# Redesigning a minibinder against 6-carboxy-5,6,7,8-tetrahydropterin synthase

The target is 6-carboxy-5,6,7,8-tetrahydropterin synthase from an unclassified member of the Acidobacteriota.

Target sequence: MKMVFPICFSRKPRLKNSFFVTASIPCKVVYREEKQLKGNRFSLVVTLSSEELDKDGFVVDFDPVQQVLENLRNRLESEPLNQLTGEPFSMKSLLYFIHQQLDESIKTPHIIQKVYLEGDREGFGLEVI

Starting binder sequence: MRSKEERKREFKRLLRRLYRIVRKKGLKPNLIAHFDDGDVTYEIKLYDSNGRLLRSVFFETTDELVDFLRKVENFEELMREMEELERRQRR

Backbone model:
Amino acid sequence: MKMVFPICFSRKPRLKNSFFVTASIPCKVVYREEKQLKGNRFSLVVTLSSEELDKDGFVVDFDPVQQVLENLRNRLESEPLNQLTGEPFSMKSLLYFIHQQLDESIKTPHIIQKVYLEGDREGFGLEVI
Amino acid sequence: MRSKEERKREFKRLLRRLYRIVRKKGLKPNLIAHFDDGDVTYEIKLYDSNGRLLRSVFFETTDELVDFLRKVENFEELMREMEELERRQRR
Repeated sequence: MKMVFPICFSRKPRLKNSFFVTASIPCKVVYREEKQLKGNRFSLVVTLSSEELDKDGFVVDFDPVQQVLENLRNRLESEPLNQLTGEPFSMKSLLYFIHQQLDESIKTPHIIQKVYLEGDREGFGLEVI
Repeated sequence: MRSKEERKREFKRLLRRLYRIVRKKGLKPNLIAHFDDGDVTYEIKLYDSNGRLLRSVFFETTDELVDFLRKVENFEELMREMEELERRQRR
């Protein structure tokens, strides 16, 4: 069964992966609240993991990951999130949207170990343990 | 003259070597790339099996990362080079 990104990963058996690759990119999400267009800036931090290197010795190639992240950043800046999701804006709805987009776009045998949104004072994210 | 494809192949080969070096010692590597408007900076973090951070080094450019990776052919060199970089970078 492929792991789907639920908010409550803490109940899953621990995955003991040995190799990690992380990519981060600054982002801005836009959304509507009471007819006003608002925005929030953060760093999107994505960690991919694997139990073993593949036969070519890789975890992941950064080039396709960079392209996915840049496309997601551009979309988040351009389209109000609540129009994309059909839900009121929240950090949770943003996290779910980002994880879904990453899961659909990063075609790899590796797992998305962590999606983290790092703001000015604190971060918010989900992690597979 | 080195093409973009040749540089990319070398970078991937050097990353594979790093992962193999740390795998043999049971350490958990995290290679981090920070993308910002066409610029990329990197970090390498090494953790022990319990998740404790052992080493953390930063590179302002891909060339700096590649130069580091070229110097490291085994675990002893890796740890020595990382310790030296940490001292200069103040962690």

All structures and effects below are computed rather than measured, so real binding may differ.

## R to K at position 20, L to F at position 31

Swapping these binder residues is predicted to be harmless. Position 20, in the first helix, loses only a faint touch with target L53. In the first strand, F31 keeps leucine's backbone hydrogen bonds to target F20 and T22 and still meets target F62. With no clear gain, the starting binder remains the parent sequence.

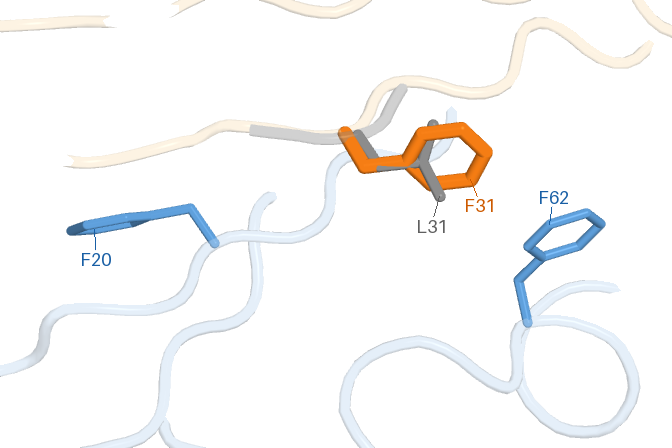
L to F at position 31 near target F20 and F62, with the old side chain gray, the new one orange and target residues blue. The close-ups each come from a single predicted structure, whose polar contacts are dashed; only those that persist from model to model count as bonds in the text.

## R to E at position 23, H to P at position 34

This design is predicted to diminish binding sharply and is dropped. Binder R23 lay against target F19 and H34 grazed target S24, but now the binder cannot be placed reliably. Proline lacks a backbone NH and may distort the pairing strand, though the charge reversal could also contribute.

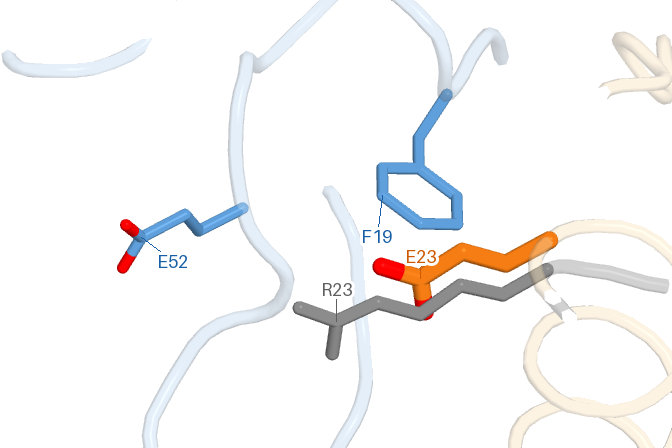
R to E at position 23, with target F19 and E52.

## Y to F at position 19, R to F at position 23

Together these helix swaps are predicted to be harmful and are not kept. Without its hydroxyl, binder position 19 loses a hydrogen bond to the backbone of target F20, and it trades target L53 for V59. Binder F23 keeps arginine's contact with target F19 and adds N17. The missing hydrogen bond is a plausible cost.

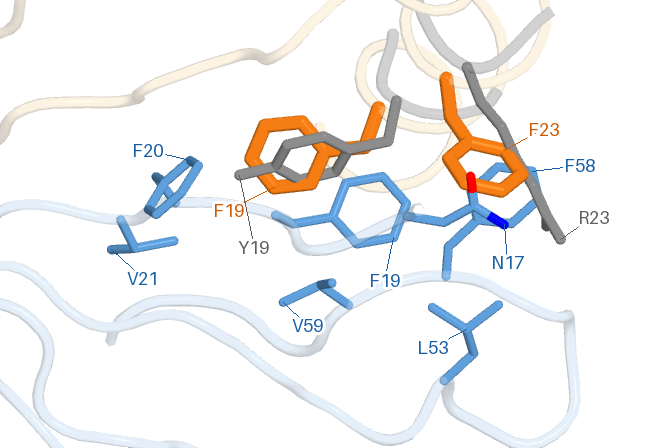
Y to F at position 19 and R to F at position 23, with target N17, F19, F20, L53 and V59.

## N to Y at position 30, L to W at position 31

Predicted binding falls steeply, so the parent sequence stays. Binder N30 hydrogen-bonded to the side chain and backbone of target T22, while L31 paired with the target strand and rested against F62. No dependable complex emerges after the swaps, perhaps because large neighboring rings crowd the strands apart.

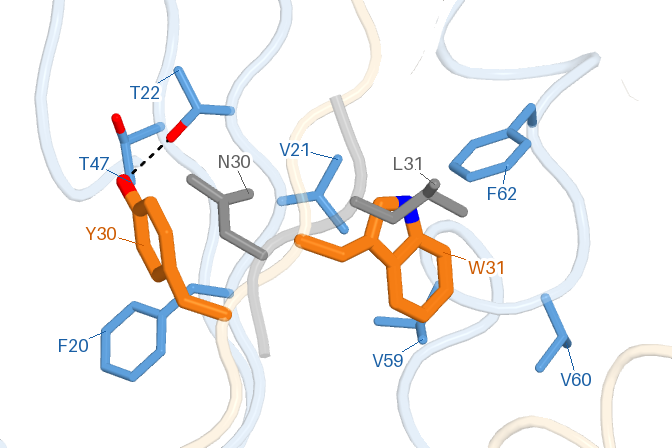
N to Y at position 30 and L to W at position 31, with target F20, T22 and F62.

## K to R at position 12, R to P at position 23

These swaps are predicted to leave binding about the same and are set aside. Binder R12 preserves lysine's salt bridge to target D61 while shifting its packing to F58. Binder P23 touches target F19, as arginine did, suggesting that this contact needs no positive charge.

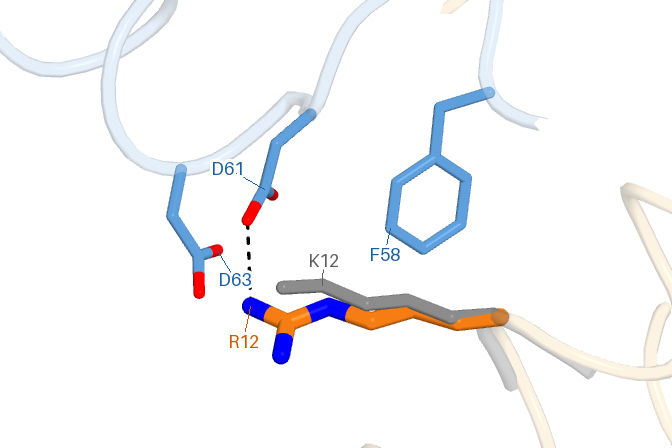
K to R at position 12, with target F58, D61 and D63.

## R to F at position 23

Alone, this swap is predicted to be harmless, and the parent sequence is unchanged. The new ring meets target S18 instead of F19, and binder K12 gains contact with target V59. This neutral result points to Y to F at position 19 as the likely problem in the earlier pair.

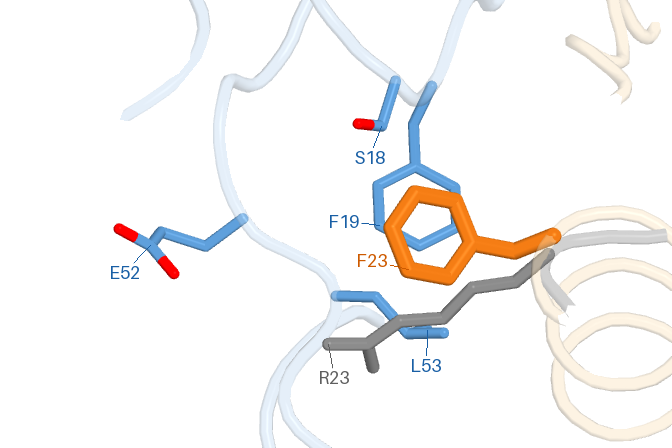
R to F at position 23, with target S18 and F19.

## K to T at position 28, N to T at position 30

The pair is predicted to be very harmful and is discarded. Binder K28 and N30 both leaned on target F20, with N30 also hydrogen-bonding to T22. The new design has no trustworthy docked structure. Both designs that replace N30 fare badly, hinting that its amide matters, although each includes another swap.

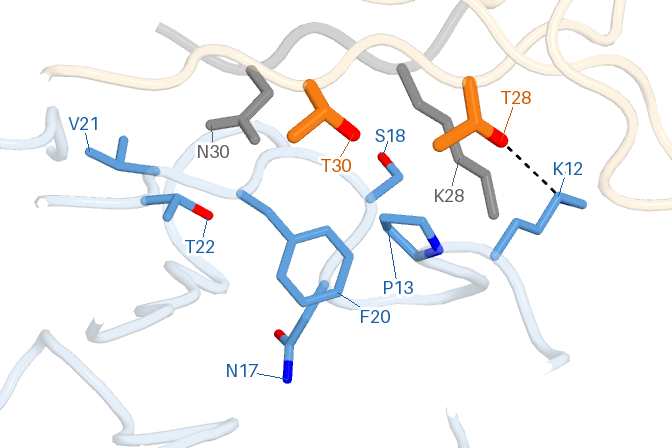
K to T at position 28 and N to T at position 30, with target F20, V21 and T22.

## H to N at position 34

Little change in binding is predicted, and the swap is not adopted. Where histidine only brushed target S24, binder N34 forms a hydrogen bond to it. Meanwhile, binder K8 loses its salt bridge to target D61, which may offset the gain.

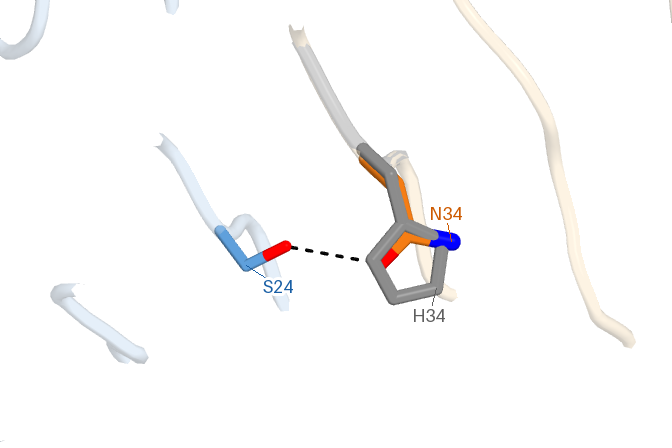
H to N at position 34, with target S24.

## K to Y at position 12, I to V at position 32

This design is predicted to boost binding and becomes the parent sequence. Binder position 12 gives up its salt bridge to target D61, but tyrosine lies against V60 and hydrogen-bonds to the backbone of V60 and F62. Binder V32 touches target T22 as isoleucine did, while binder residues 28 to 30 lose contacts with target F20. Tyrosine's grip on the loop may explain the gain, though the swaps are not separated here.

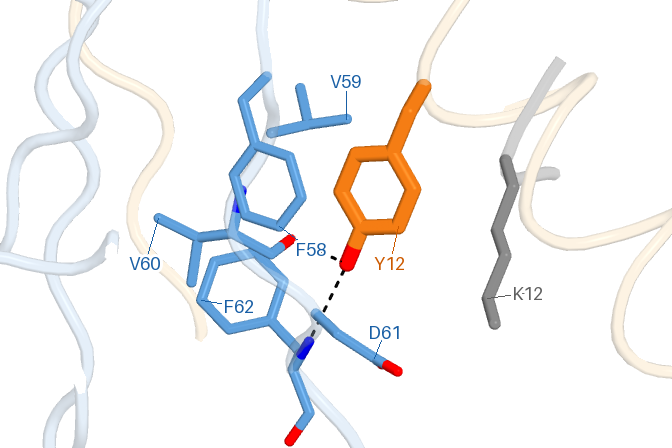
K to Y at position 12, with target V60, D61 and F62.

## R to I at position 23, T to S at position 41

Both swaps carry forward, as together they are predicted to be helpful. In the parent sequence, binder R23 hydrogen-bonds to target N17, whereas I23 sets a hydrophobic side chain against target F19. Position 41, in the second strand, has no lasting target contact either way. Binder L15 and Y19 now reach target F58, and Y12 hydrogen-bonds to D61 instead of V60. Better hydrophobic packing may be responsible, but neither swap can claim it alone.

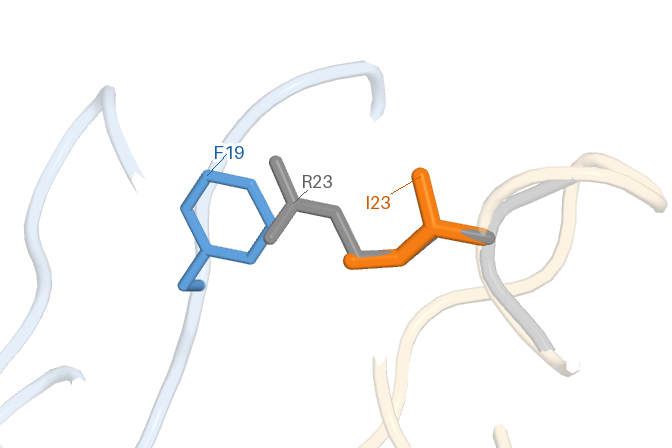
R to I at position 23 near target F19, with the old binder overlaid on the new pose.

## K to P at position 28

A large loss of binding is predicted, and the parent sequence stands. Neither residue at this strand position holds a steady contact with the target. Yet binder L15 and Y19 lose target F58, and N30 loses V21, even as Y12 gains loop contacts. Proline's rigid backbone may reposition the strand and helix.

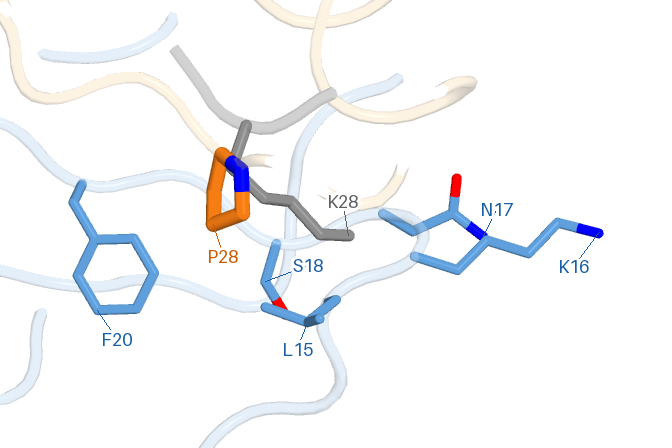
K to P at position 28, with target N17, S18 and F20.

## R to E at position 16, D to N at position 36

These swaps are predicted to diminish binding and are left behind. Binder R16 lay along target L53, G57 and F58 and hydrogen-bonded to the G57 backbone. E16 loses that bond and F58, which binder Y19 also releases. Position 36 only skims target P26 in either form. Glutamate probably suits this loop poorly, since it cannot donate the hydrogen bond and brings negative charge near target D54 and D56.

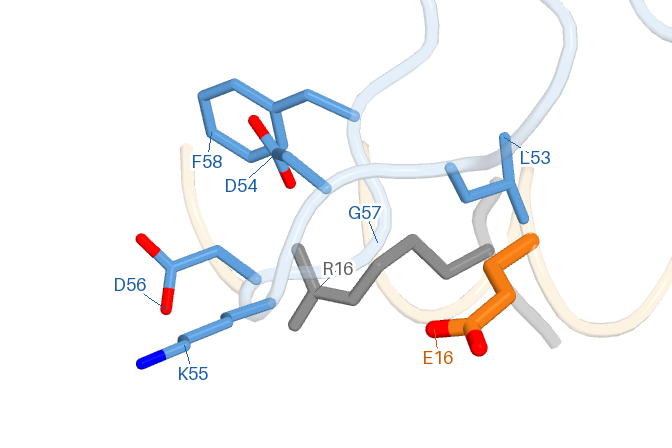
R to E at position 16, with target L53, D54, D56, G57 and F58.

## Y to K at position 12, K to I at position 28

This combination is predicted to be strongly harmful and is rejected. Binder K12 restores the salt bridge to target D61 but lacks tyrosine's contact with F58 and its hydrogen bond to the F62 backbone. Binder L15 and R16 also lose loop contacts. I28 now reaches target F20, and strand pairing with that residue returns, apparently without making up for the looser hold on the loop.

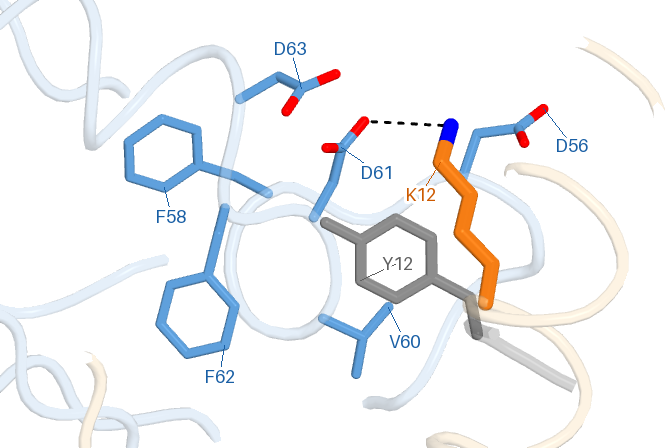
Y to K at position 12, with target F58, D61 and F62.

## K to I at position 28

By itself, this swap is predicted to boost binding, giving a new parent sequence. Binder I28 only lightly touches target F20, so direct contact explains little. Farther away, binder Y12 gains packing with target D61, R16 with D54, and Y19 with L53. Isoleucine favors strands and may help seat the binder. The result also implicates the loss of Y12 in the previous design.

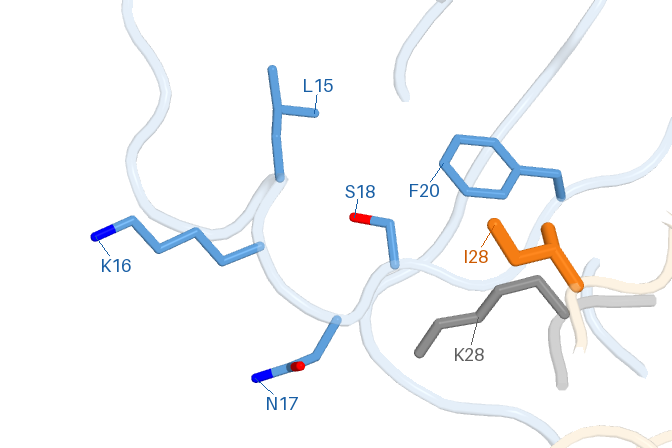
K to I at position 28, with target N17, S18 and F20.

## V to S at position 40

The swap is predicted to be harmful, so valine stays. Binder V40, in the second strand, only grazed target Q66, and serine makes no stable contact. Binder R16 slips from target L53 and D54 toward G57. Valine may support the binder's own sheet, though the contacts do not settle the cause.

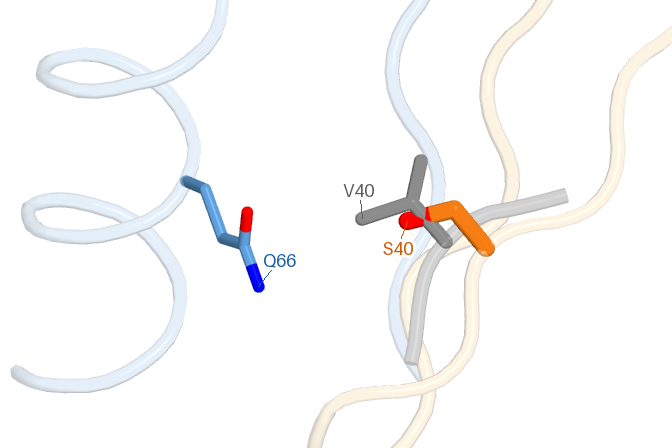
V to S at position 40, with target Q66.

## L to I at position 15

Binding is predicted to diminish, and leucine is retained. Binder L15 rests against target F58, whereas I15 meets V59. Nearby, binder Y12 exchanges its hydrogen bond to target D61 for one to the V60 backbone, and R16 loses L53. Branching closer to the backbone probably fits this helix site less well.

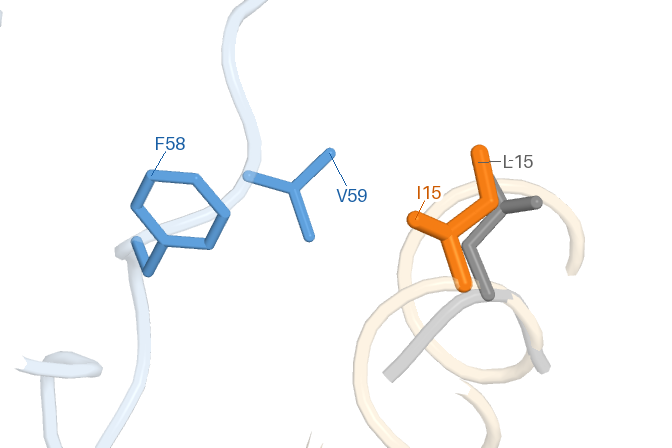
L to I at position 15, with target F58 and V59.

## Y to M at position 12, L to I at position 31

This design is predicted to be harmful and does not replace the parent sequence. Binder M12 contacts target V60 and D61 but loses tyrosine's hydrogen bonds to D61 and F62. I31 keeps target F62 and adds backbone pairing with F20. Binder positions 12, 15 and 31 all lose target F58, a likely cost that cannot be assigned to either swap alone.

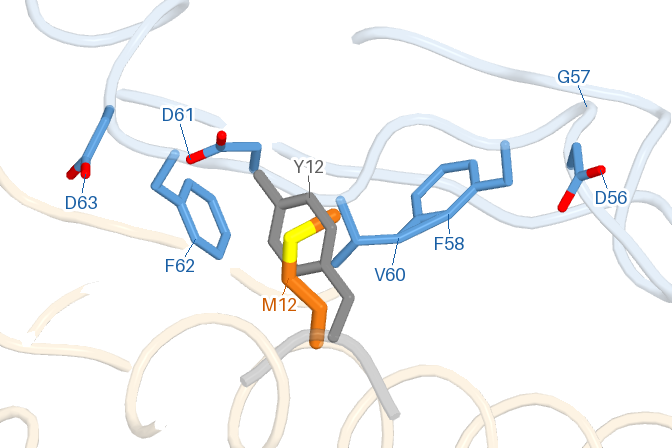
Y to M at position 12, with target F58, V60, D61 and F62.

## What this target wants from a binder

The best design comes from the lone swap of K to I at position 28 and also carries Y12, I23, V32 and S41. It is predicted to bind far better than the starting binder.

Final binder sequence: MRSKEERKREFYRLLRRLYRIVIKKGLIPNLVAHFDDGDVSYEIKLYDSNGRLLRSVFFETTDELVDFLRKVENFEELMREMEELERRQRR

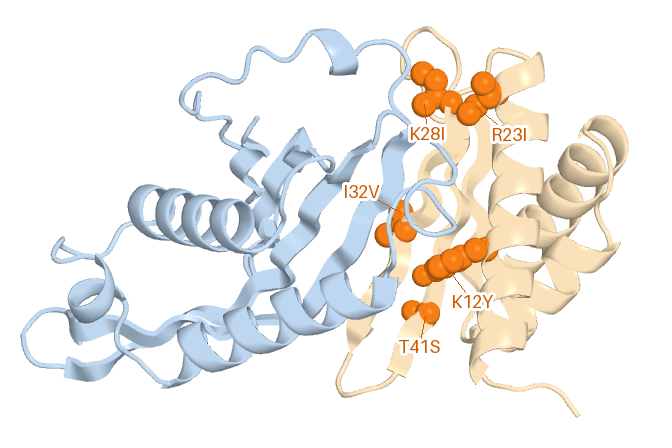
The final complex, with the target pale blue, the binder pale orange and side chains that differ from the start as orange spheres.

The predictions favor a binder strand whose residues 31, 33 and 35 pair through their backbones with target T22 and S24. Their hydrophobic side chains cover target F62, with F35 extending to Q66 and L69. Asparagine at binder position 30 supplies hydrogen bonds to target T22, and isoleucine is preferred to lysine at 28.

They also favor a helix that grips the target loop around F58. Binder Y12 and Y19 combine ring packing with hydrogen bonds to the target backbone, L15 meets F58, R16 bonds to G57, and K8 forms salt bridges with D61 and D63. Position 23 is more tolerant, with isoleucine resting against target F19 in the best design.

The predictions argue against proline in the pairing strand, lysine in place of Y12, isoleucine at 15 and serine at 40. On the weaker evidence of paired swaps, they also discourage replacing N30, removing the Y19 hydroxyl or putting negative charge at 16.